# Side-chain changes in a minibinder against a maleylpyruvate isomerase domain protein

The target is a mycothiol-dependent maleylpyruvate isomerase metal-binding domain-containing protein from Acidimicrobiales.

Target sequence: MDPQVLNHAQQVAADVMSNVSSEQLDLPTPCDNWNVGQLIDHLVGAQHWAASGIRGSEMRDAAGASQGDFNGAFQAAAQDALDAFSEDGAMERTVNPGFGDMPATGLLGLAVTDTICHAWDLATATGQNNDLAPELSAQALVGARHTIQPAFRTEDGSLFGPEQHAPAGANNATQLAAFLGRKV

Starting binder, 68 residues: MKKKFTLEDFKKARRLIYYSFYFAFEEEFGEDVDEEEKEEILEEATEFFKENRDQIAEMAKEHGSFRI

The two are predicted to dock like this:
Amino acid sequence: MDPQVLNHAQQVAADVMSNVSSEQLDLPTPCDNWNVGQLIDHLVGAQHWAASGIRGSEMRDAAGASQGDFNGAFQAAAQDALDAFSEDGAMERTVNPGFGDMPATGLLGLAVTDTICHAWDLATATGQNNDLAPELSAQALVGARHTIQPAFRTEDGSLFGPEQHAPAGANNATQLAAFLGRKV
Amino acid sequence: MKKKFTLEDFKKARRLIYYSFYFAFEEEFGEDVDEEEKEEILEEATEFFKENRDQIAEMAKEHGSFRI
């Protein structure tokens, strides 16, 4: 997998985030346990997590990023993660992001998936167009349908919530979100 | 006495689900995957979650969920 896939997901998320105002930070999101501010903190933190994972370094803290220049914080964290995956030899590594060894491409895929899925949550929560990355979303949906088992779902959504039903004609990102347990 | 569900068990749950996602992602982006390893991981993950789902869910509230 090419690190440019992560850059694409980051640009989608950055565009959505650029249209969020500080007055929206307390709005609920499709992630039942996060408001918009907490979702932004996670988006920034996930970039730092990915960068630290590929480098084997200590993670930078993203707590409270939504309470300041969150667009700047996200863009800086996203660039750092992209740079980390773009380093010579980075994509050939075996890394340990805190739960055991995996190929570097696995960590990249987790970062891409987390970024695009939460960009959809953010767009949806703030009333923006959520037809995000339709090709990537369609590919992710095919993979998710093959992989996500009923045993991985919980009624309270602490992991994957119960499968939801996207409306007829829903865009690919919304279909993915519904499959992953988001209320749509 | 019931076996205690430990933090190491929760790390195992996280690894199994994320490794299952790794195979799905590699397959969709045109990479060849070891189908036998993929099936072994998915089967192990399914069995582990079936046996421990309530405990995994409880620890996810404390130690962070599998947020995707």

The binder's first helix lies along a largely nonpolar target surface that includes Phe99, Gly109, Leu110 and Thr113. Its second helix meets the target between His146 and Leu159, and its C-terminal loop reaches target Cys117 and Arg182. All structures and binding effects here are computed, and none has been measured.

Each trial is compared with the parent sequence, meaning the best design up to that point. Changed residues always belong to the binder.

## Trial 1: phenylalanine 21 to tryptophan, glutamate 28 to methionine

This pair ranks better and becomes the parent sequence. In the first helix, Phe21 touches target Ile148 and Phe160, while the larger Trp21 keeps Ile148 and reaches Leu110, Thr113, Ala144 and Thr147. Met28 stays against target Gln139 and trades Val142 for Ala140. Filling more space and removing a charge from a nonpolar patch could both help, but their contributions cannot be separated.

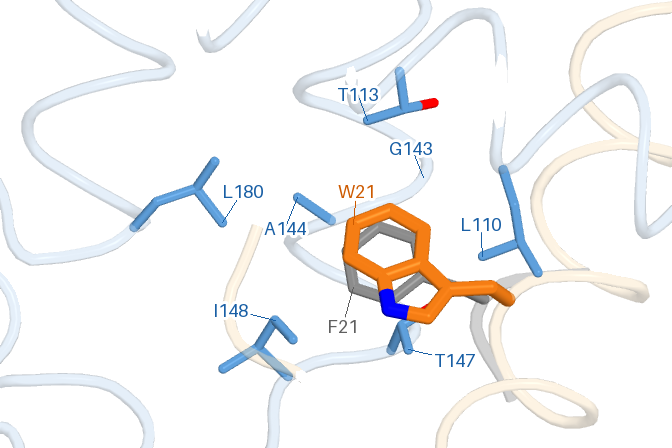
Phenylalanine 21 (gray) to tryptophan (orange), with target residues in blue, including Leu110, Thr113, Ala144, Thr147 and Ile148. Throughout, dashed lines are the polar contacts of just the one model drawn; the discussion ignores those that don't recur across predictions.

## Trial 2: lysine 38 to tyrosine, phenylalanine 66 to leucine

The modelled interaction gets stronger, and both changes carry forward. Lys38, in the second helix, has no stable partner in the parent sequence, whereas Tyr38 rests against target His146 and hydrogen bonds to Thr147. In the loop, Leu66 gives up the phenylalanine's contact with target Leu159 and only grazes Phe160. The tyrosine looks the likelier contributor, though it is not tested alone.

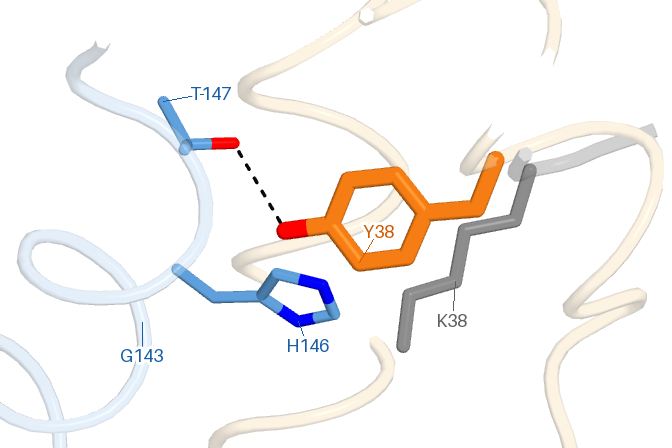
Lysine 38 to tyrosine, beside target Gly143, His146 and Thr147.

## Trial 3: tyrosine 18 to leucine, glutamate 27 to leucine

These first-helix changes rank worse and are dropped. Leu18 keeps the tyrosine's partners, target Phe99 and Leu110. Leu27 still touches target His146 but cannot make the glutamate's hydrogen bond to it. That loss may be the cost, although the smaller side chain at 18 could also matter.

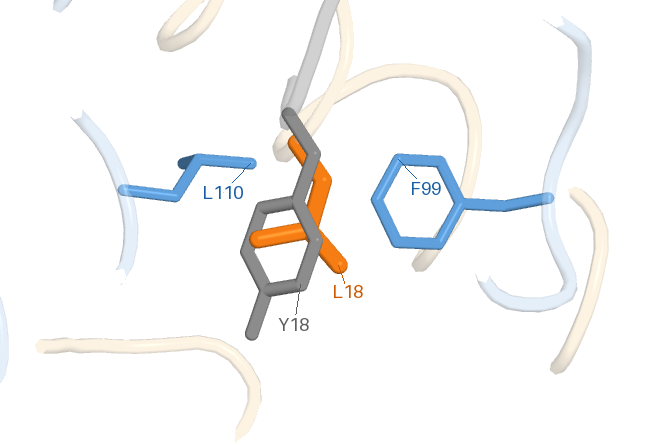
Tyrosine 18 to leucine, beside target Phe99 and Leu110.

## Trial 4: leucine 42 to alanine, isoleucine 68 to alanine

The design ranks far lower, so the parent sequence stays. Ala42, in the second helix, no longer reaches target Thr147. At the C-terminus, Ala68 retains the backbone hydrogen bond to target Arg182 but loses the isoleucine's contacts with Thr113 and Cys117. Both changes remove nonpolar bulk, probably leaving gaps.

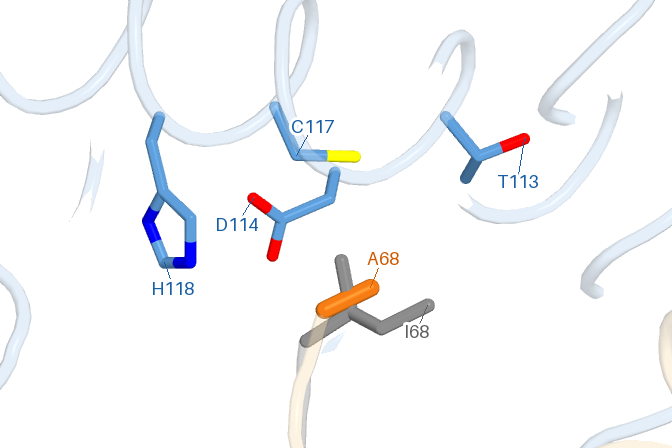
Isoleucine 68 to alanine, near target Thr113, Asp114, Cys117 and His118.

## Trial 5: tyrosine 18 to lysine

The ranking is essentially unchanged, and Tyr18 is kept. Lysine meets the same target residues, Phe99 and Leu110, presumably through its hydrocarbon stem. An aromatic ring seems dispensable here, which casts more suspicion on the change at 27 in trial 3.

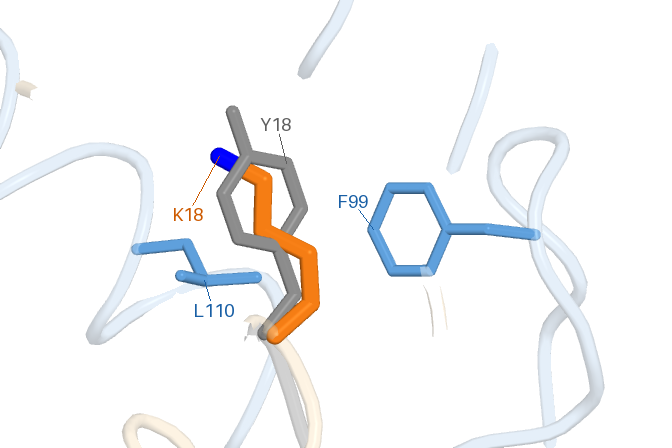
Tyrosine 18 to lysine, beside target Phe99 and Leu110.

## Trial 6: tyrosine 22 to serine

This change is expected to enhance affinity and joins the parent sequence. Tyr22, in the first helix, lies against target Pro103 and Gly106, which serine only brushes. Elsewhere, binder Trp21 shifts from target Leu110 and Thr113 to Phe160, Met28 reaches target Leu136, and Lys61 forms a salt bridge with target Asp156. Removing a bulky ring may let the binder settle differently.

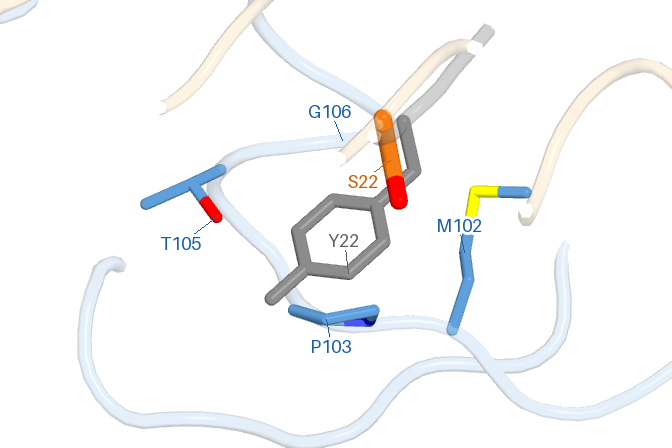
Tyrosine 22 to serine, near target Met102, Pro103, Thr105 and Gly106.

## Trial 7: phenylalanine 25 to tyrosine

Adding this hydroxyl ranks worse, and Phe25 stays. Either ring, projecting from the first helix, contacts target Gly109, Leu110 and Thr113, but binder Ile68 now loses target Leu110. The site may be too snug or too nonpolar for a hydroxyl.

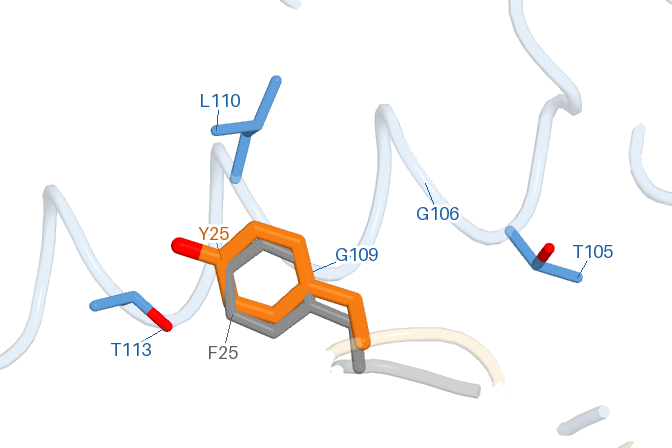
Phenylalanine 25 to tyrosine, facing target Gly109, Leu110 and Thr113.

## Trial 8: isoleucine 56 to tyrosine

The modelled interaction gets much weaker, and the change is discarded. Ile56, in the second helix, sits against target Leu159, and tyrosine adds Ser158. However, binder Ala57 loses that same leucine, and the salt bridge from binder Lys61 to target Asp156 breaks. The ring plausibly crowds this target loop.

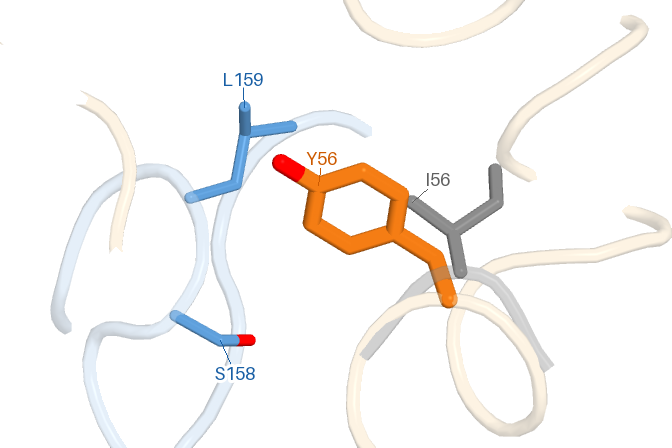
Isoleucine 56 to tyrosine, beside target Ser158 and Leu159.

## Trial 9: phenylalanine 25 to tyrosine, alanine 57 to serine

Together these rank lower and are not kept. Tyr25 now hydrogen bonds to target Thr113, while Ser57, in the second helix, swaps the alanine's contact with target Leu159 for a hydrogen bond to Ser158. Binder Ile68 again loses target Leu110. New hydrogen bonds need not pay off, since polar groups must give up water to form them.

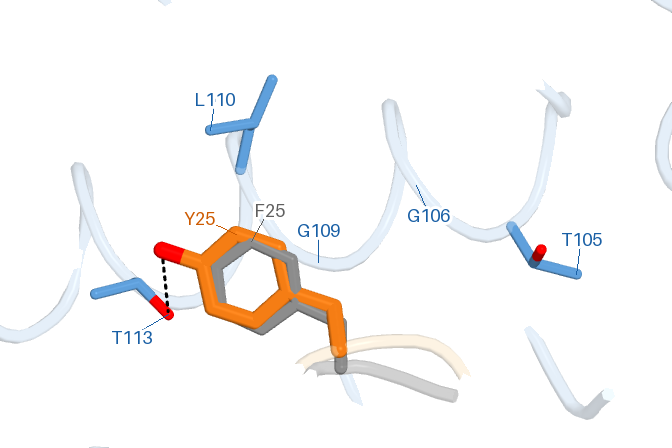
Phenylalanine 25 to tyrosine, near target Gly106, Gly109, Leu110 and Thr113.

## Trial 10: phenylalanine 25 to tyrosine, isoleucine 41 to leucine

The pair is expected to reduce affinity, so the parent sequence holds. Neither side chain at 41, in the second helix, engages the target consistently. Tyr25 keeps target Gly109 and Thr113 but loses Leu110, and binder Ile68 loses target Leu110 and Asp114. Given trial 7, the tyrosine is the probable cause.

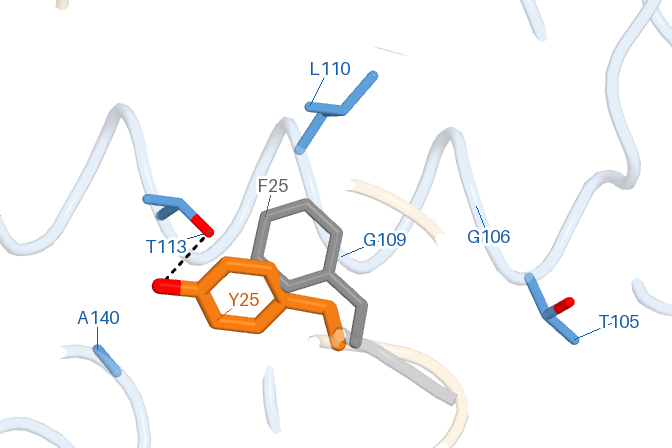
Phenylalanine 25 to tyrosine, with target Gly109, Leu110, Thr113 and Ala140.

## Trial 11: arginine 67 to tyrosine

This loop change ranks far worse and is set aside. Arg67 hydrogen bonds to the backbone of target Asp32 and lies along Leu159 and Phe160, whereas tyrosine retains only Phe160. The arginine's reach and bonding seem to outweigh any repulsion from nearby target Arg182.

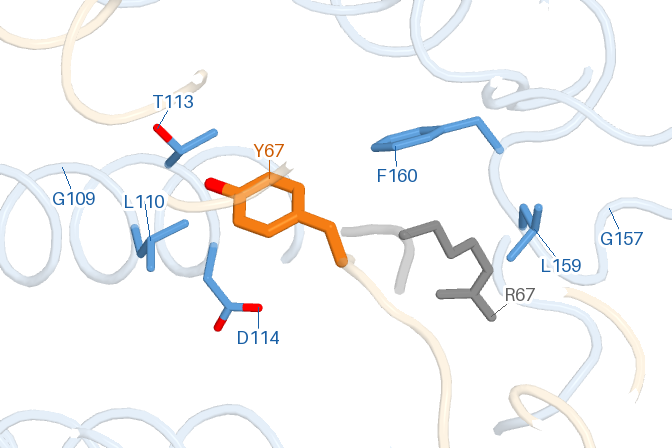
Arginine 67 to tyrosine, near target Gly157, Leu159 and Phe160.

## Trial 12: serine 20 to leucine, arginine 53 to lysine

The ranking falls sharply, and neither change is kept. In the first helix, Ser20 skims target Thr147, while Leu20 meets Phe152. In the second, Lys53 keeps the arginine's links to target Thr154 and the Arg153 backbone, and adds Ala151. These local gains do not explain the result, though binder Trp21, Phe25 and Met28 lose target Phe160, Leu110 and Leu136, respectively, suggesting a displaced helix.

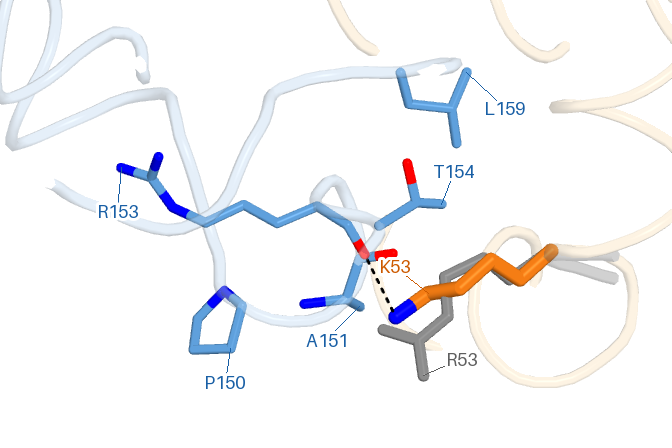
Arginine 53 to lysine, beside target Ala151, Arg153 and Thr154.

## Trial 13: alanine 57 to serine, serine 65 to leucine

A large reduction in affinity is predicted, leaving the parent sequence in place. Ser57 again exchanges target Leu159 for a hydrogen bond to Ser158. In the loop, Leu65 touches target Asn33 and Ser158 but lacks the serine's hydrogen bond to the Ser158 backbone. Binder Ile68 also loses target Leu110 and His118, so the tail may be unseated.

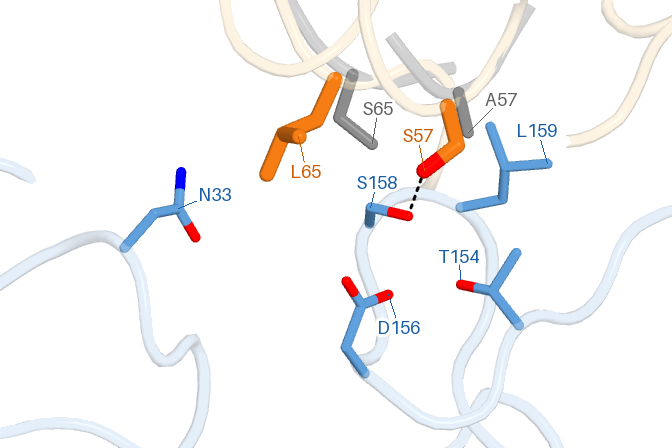
Alanine 57 to serine and serine 65 to leucine, near target Asn33, Ser158 and Leu159.

## Trial 14: phenylalanine 25 to tyrosine, isoleucine 68 to valine

This combination ranks worse and is dropped. Tyr25 keeps the phenylalanine's partners. Val68 holds target Cys117 and the backbone hydrogen bond to Arg182, but loses the isoleucine's contacts with Leu110, Asp114 and His118. Valine appears too short for the site, although Tyr25 alone already lowers the ranking.

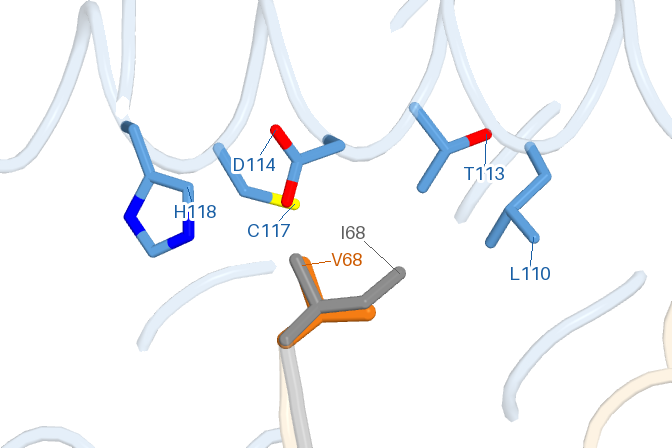
Isoleucine 68 to valine, near target Leu110, Asp114, Cys117 and His118.

## Trial 15: tyrosine 19 to phenylalanine

Without this hydroxyl the modelled interaction gets weaker, so Tyr19 remains. From the first helix, tyrosine lightly touches target Asp101, Met102 and Pro103, while phenylalanine sits more firmly against Gly100, Asp101 and Met102. That does not explain the decline, but distant losses might: binder Lys61 and Ser65 both let go of target Ser158.

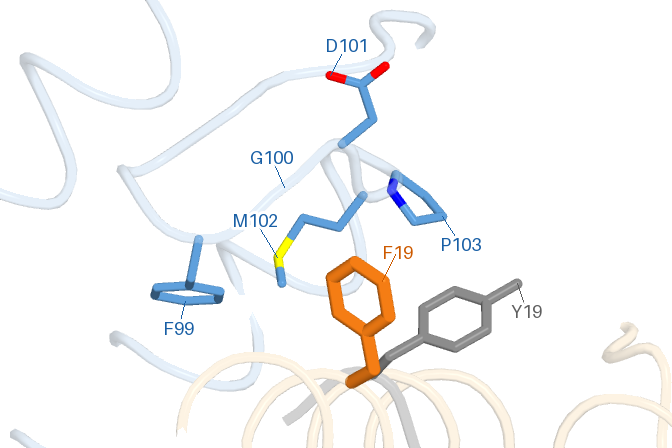
Tyrosine 19 to phenylalanine, beside target Gly100, Asp101, Met102 and Pro103.

## Trial 16: phenylalanine 29 to leucine, arginine 53 to methionine

The pair ranks lower and is not carried forward. Leu29, in the first helix, keeps target Met1 and Val5 and trades Gly109 for Leu108. Met53 loses the arginine's hydrogen bond to the target Arg153 backbone and its contact with Thr154. Either change could be responsible, and trial 12 shows that keeping this bond is no guarantee.

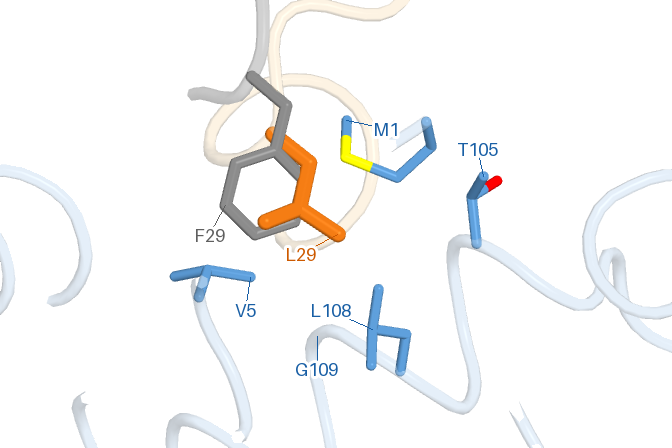
Phenylalanine 29 to leucine, near target Met1, Val5, Leu108 and Gly109.

## Trial 17: lysine 50 to alanine, arginine 67 to leucine

These changes rank much lower and are discarded. Position 50, in the second helix, only grazes target Ala151 either way. Leu67, like Tyr67 before it, keeps target Phe160 but loses Leu159 and the hydrogen bond to the Asp32 backbone. That parallel points to the missing arginine as the main cost.

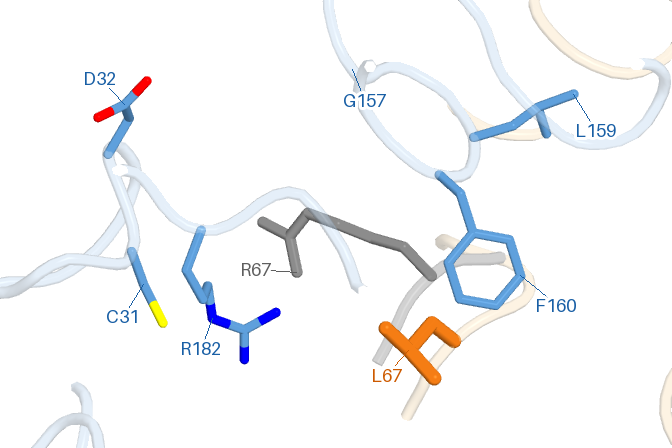
Arginine 67 to leucine, near target Asp32, Leu159, Phe160 and Arg182.

## Trial 18: lysine 61 to leucine, serine 65 to threonine

Affinity is expected to fall, and the parent sequence is retained. Leu61, in the second helix, loses the lysine's salt bridge to target Asp156 and contact with Ser158. Thr65 only brushes target Trp34 and Ser158, without the serine's hydrogen bond. Both changes remove polar links to one target loop, which probably accounts for the decline.

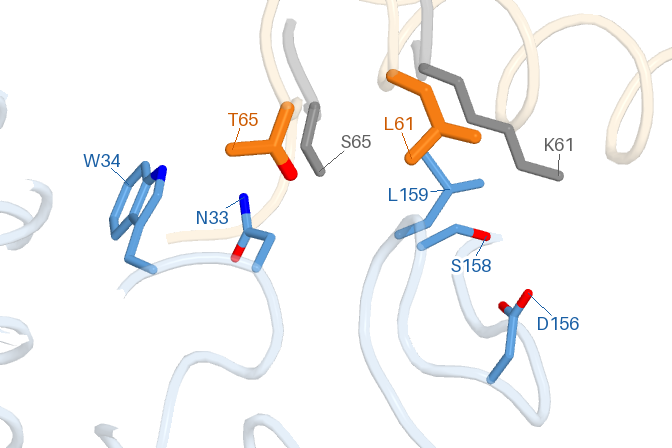
Lysine 61 to leucine and serine 65 to threonine, near target Trp34, Asp156 and Ser158.

## The final design and what this target wants

The best design comes from trial 6 and carries Trp21, Ser22, Met28, Tyr38 and Leu66. It ranks far better than the start, and its interface is confidently predicted.

Final sequence: MKKKFTLEDFKKARRLIYYSWSFAFEEMFGEDVDEEEYEEILEEATEFFKENRDQIAEMAKEHGSLRI

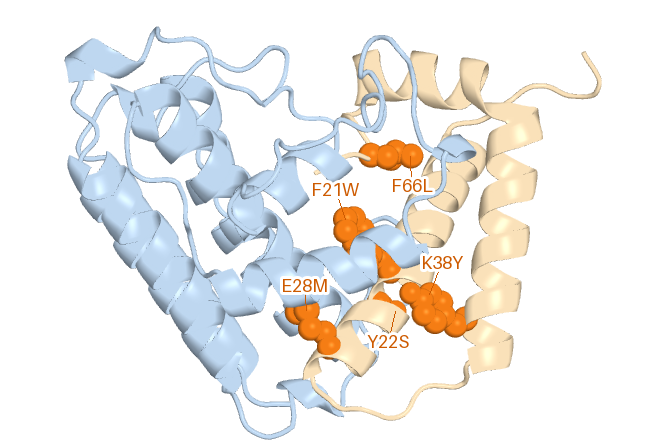
The final complex, with the target in pale blue, the binder in pale orange and side chains that differ from the start as orange spheres.

Along the binder's first helix, the predictions favor large, mostly nonpolar side chains: Trp21 against target Ala144, Ile148 and Phe160, Phe25 over Gly109 and Leu110, and Met28 beside Leu136 and Ala140. The support for Trp21 and Met28 is joint. Binder position 22 does better as a small serine, 19 prefers tyrosine to phenylalanine, and 18 tolerates lysine.

On the second helix, the favored design sets Tyr38 against target His146 and Thr147, Leu42 against Thr147, and compact Ile56 and Ala57 against Leu159. In the tail, Arg67 reaches the target Asp32 backbone, and Ile68 fills the space by target Leu110, Cys117 and His118. Binder Arg53, Lys61 and Ser65 add polar links to the target loop from Arg153 to Ser158, though they are only changed in pairs.

The predictions argue most clearly against tyrosine at binder positions 25 and 56 and against replacing Arg67. Shortening Ile68 also looks costly, on evidence from paired changes. An extra contact or hydrogen bond is a poor guide by itself, because it often comes with losses elsewhere in the modelled interface.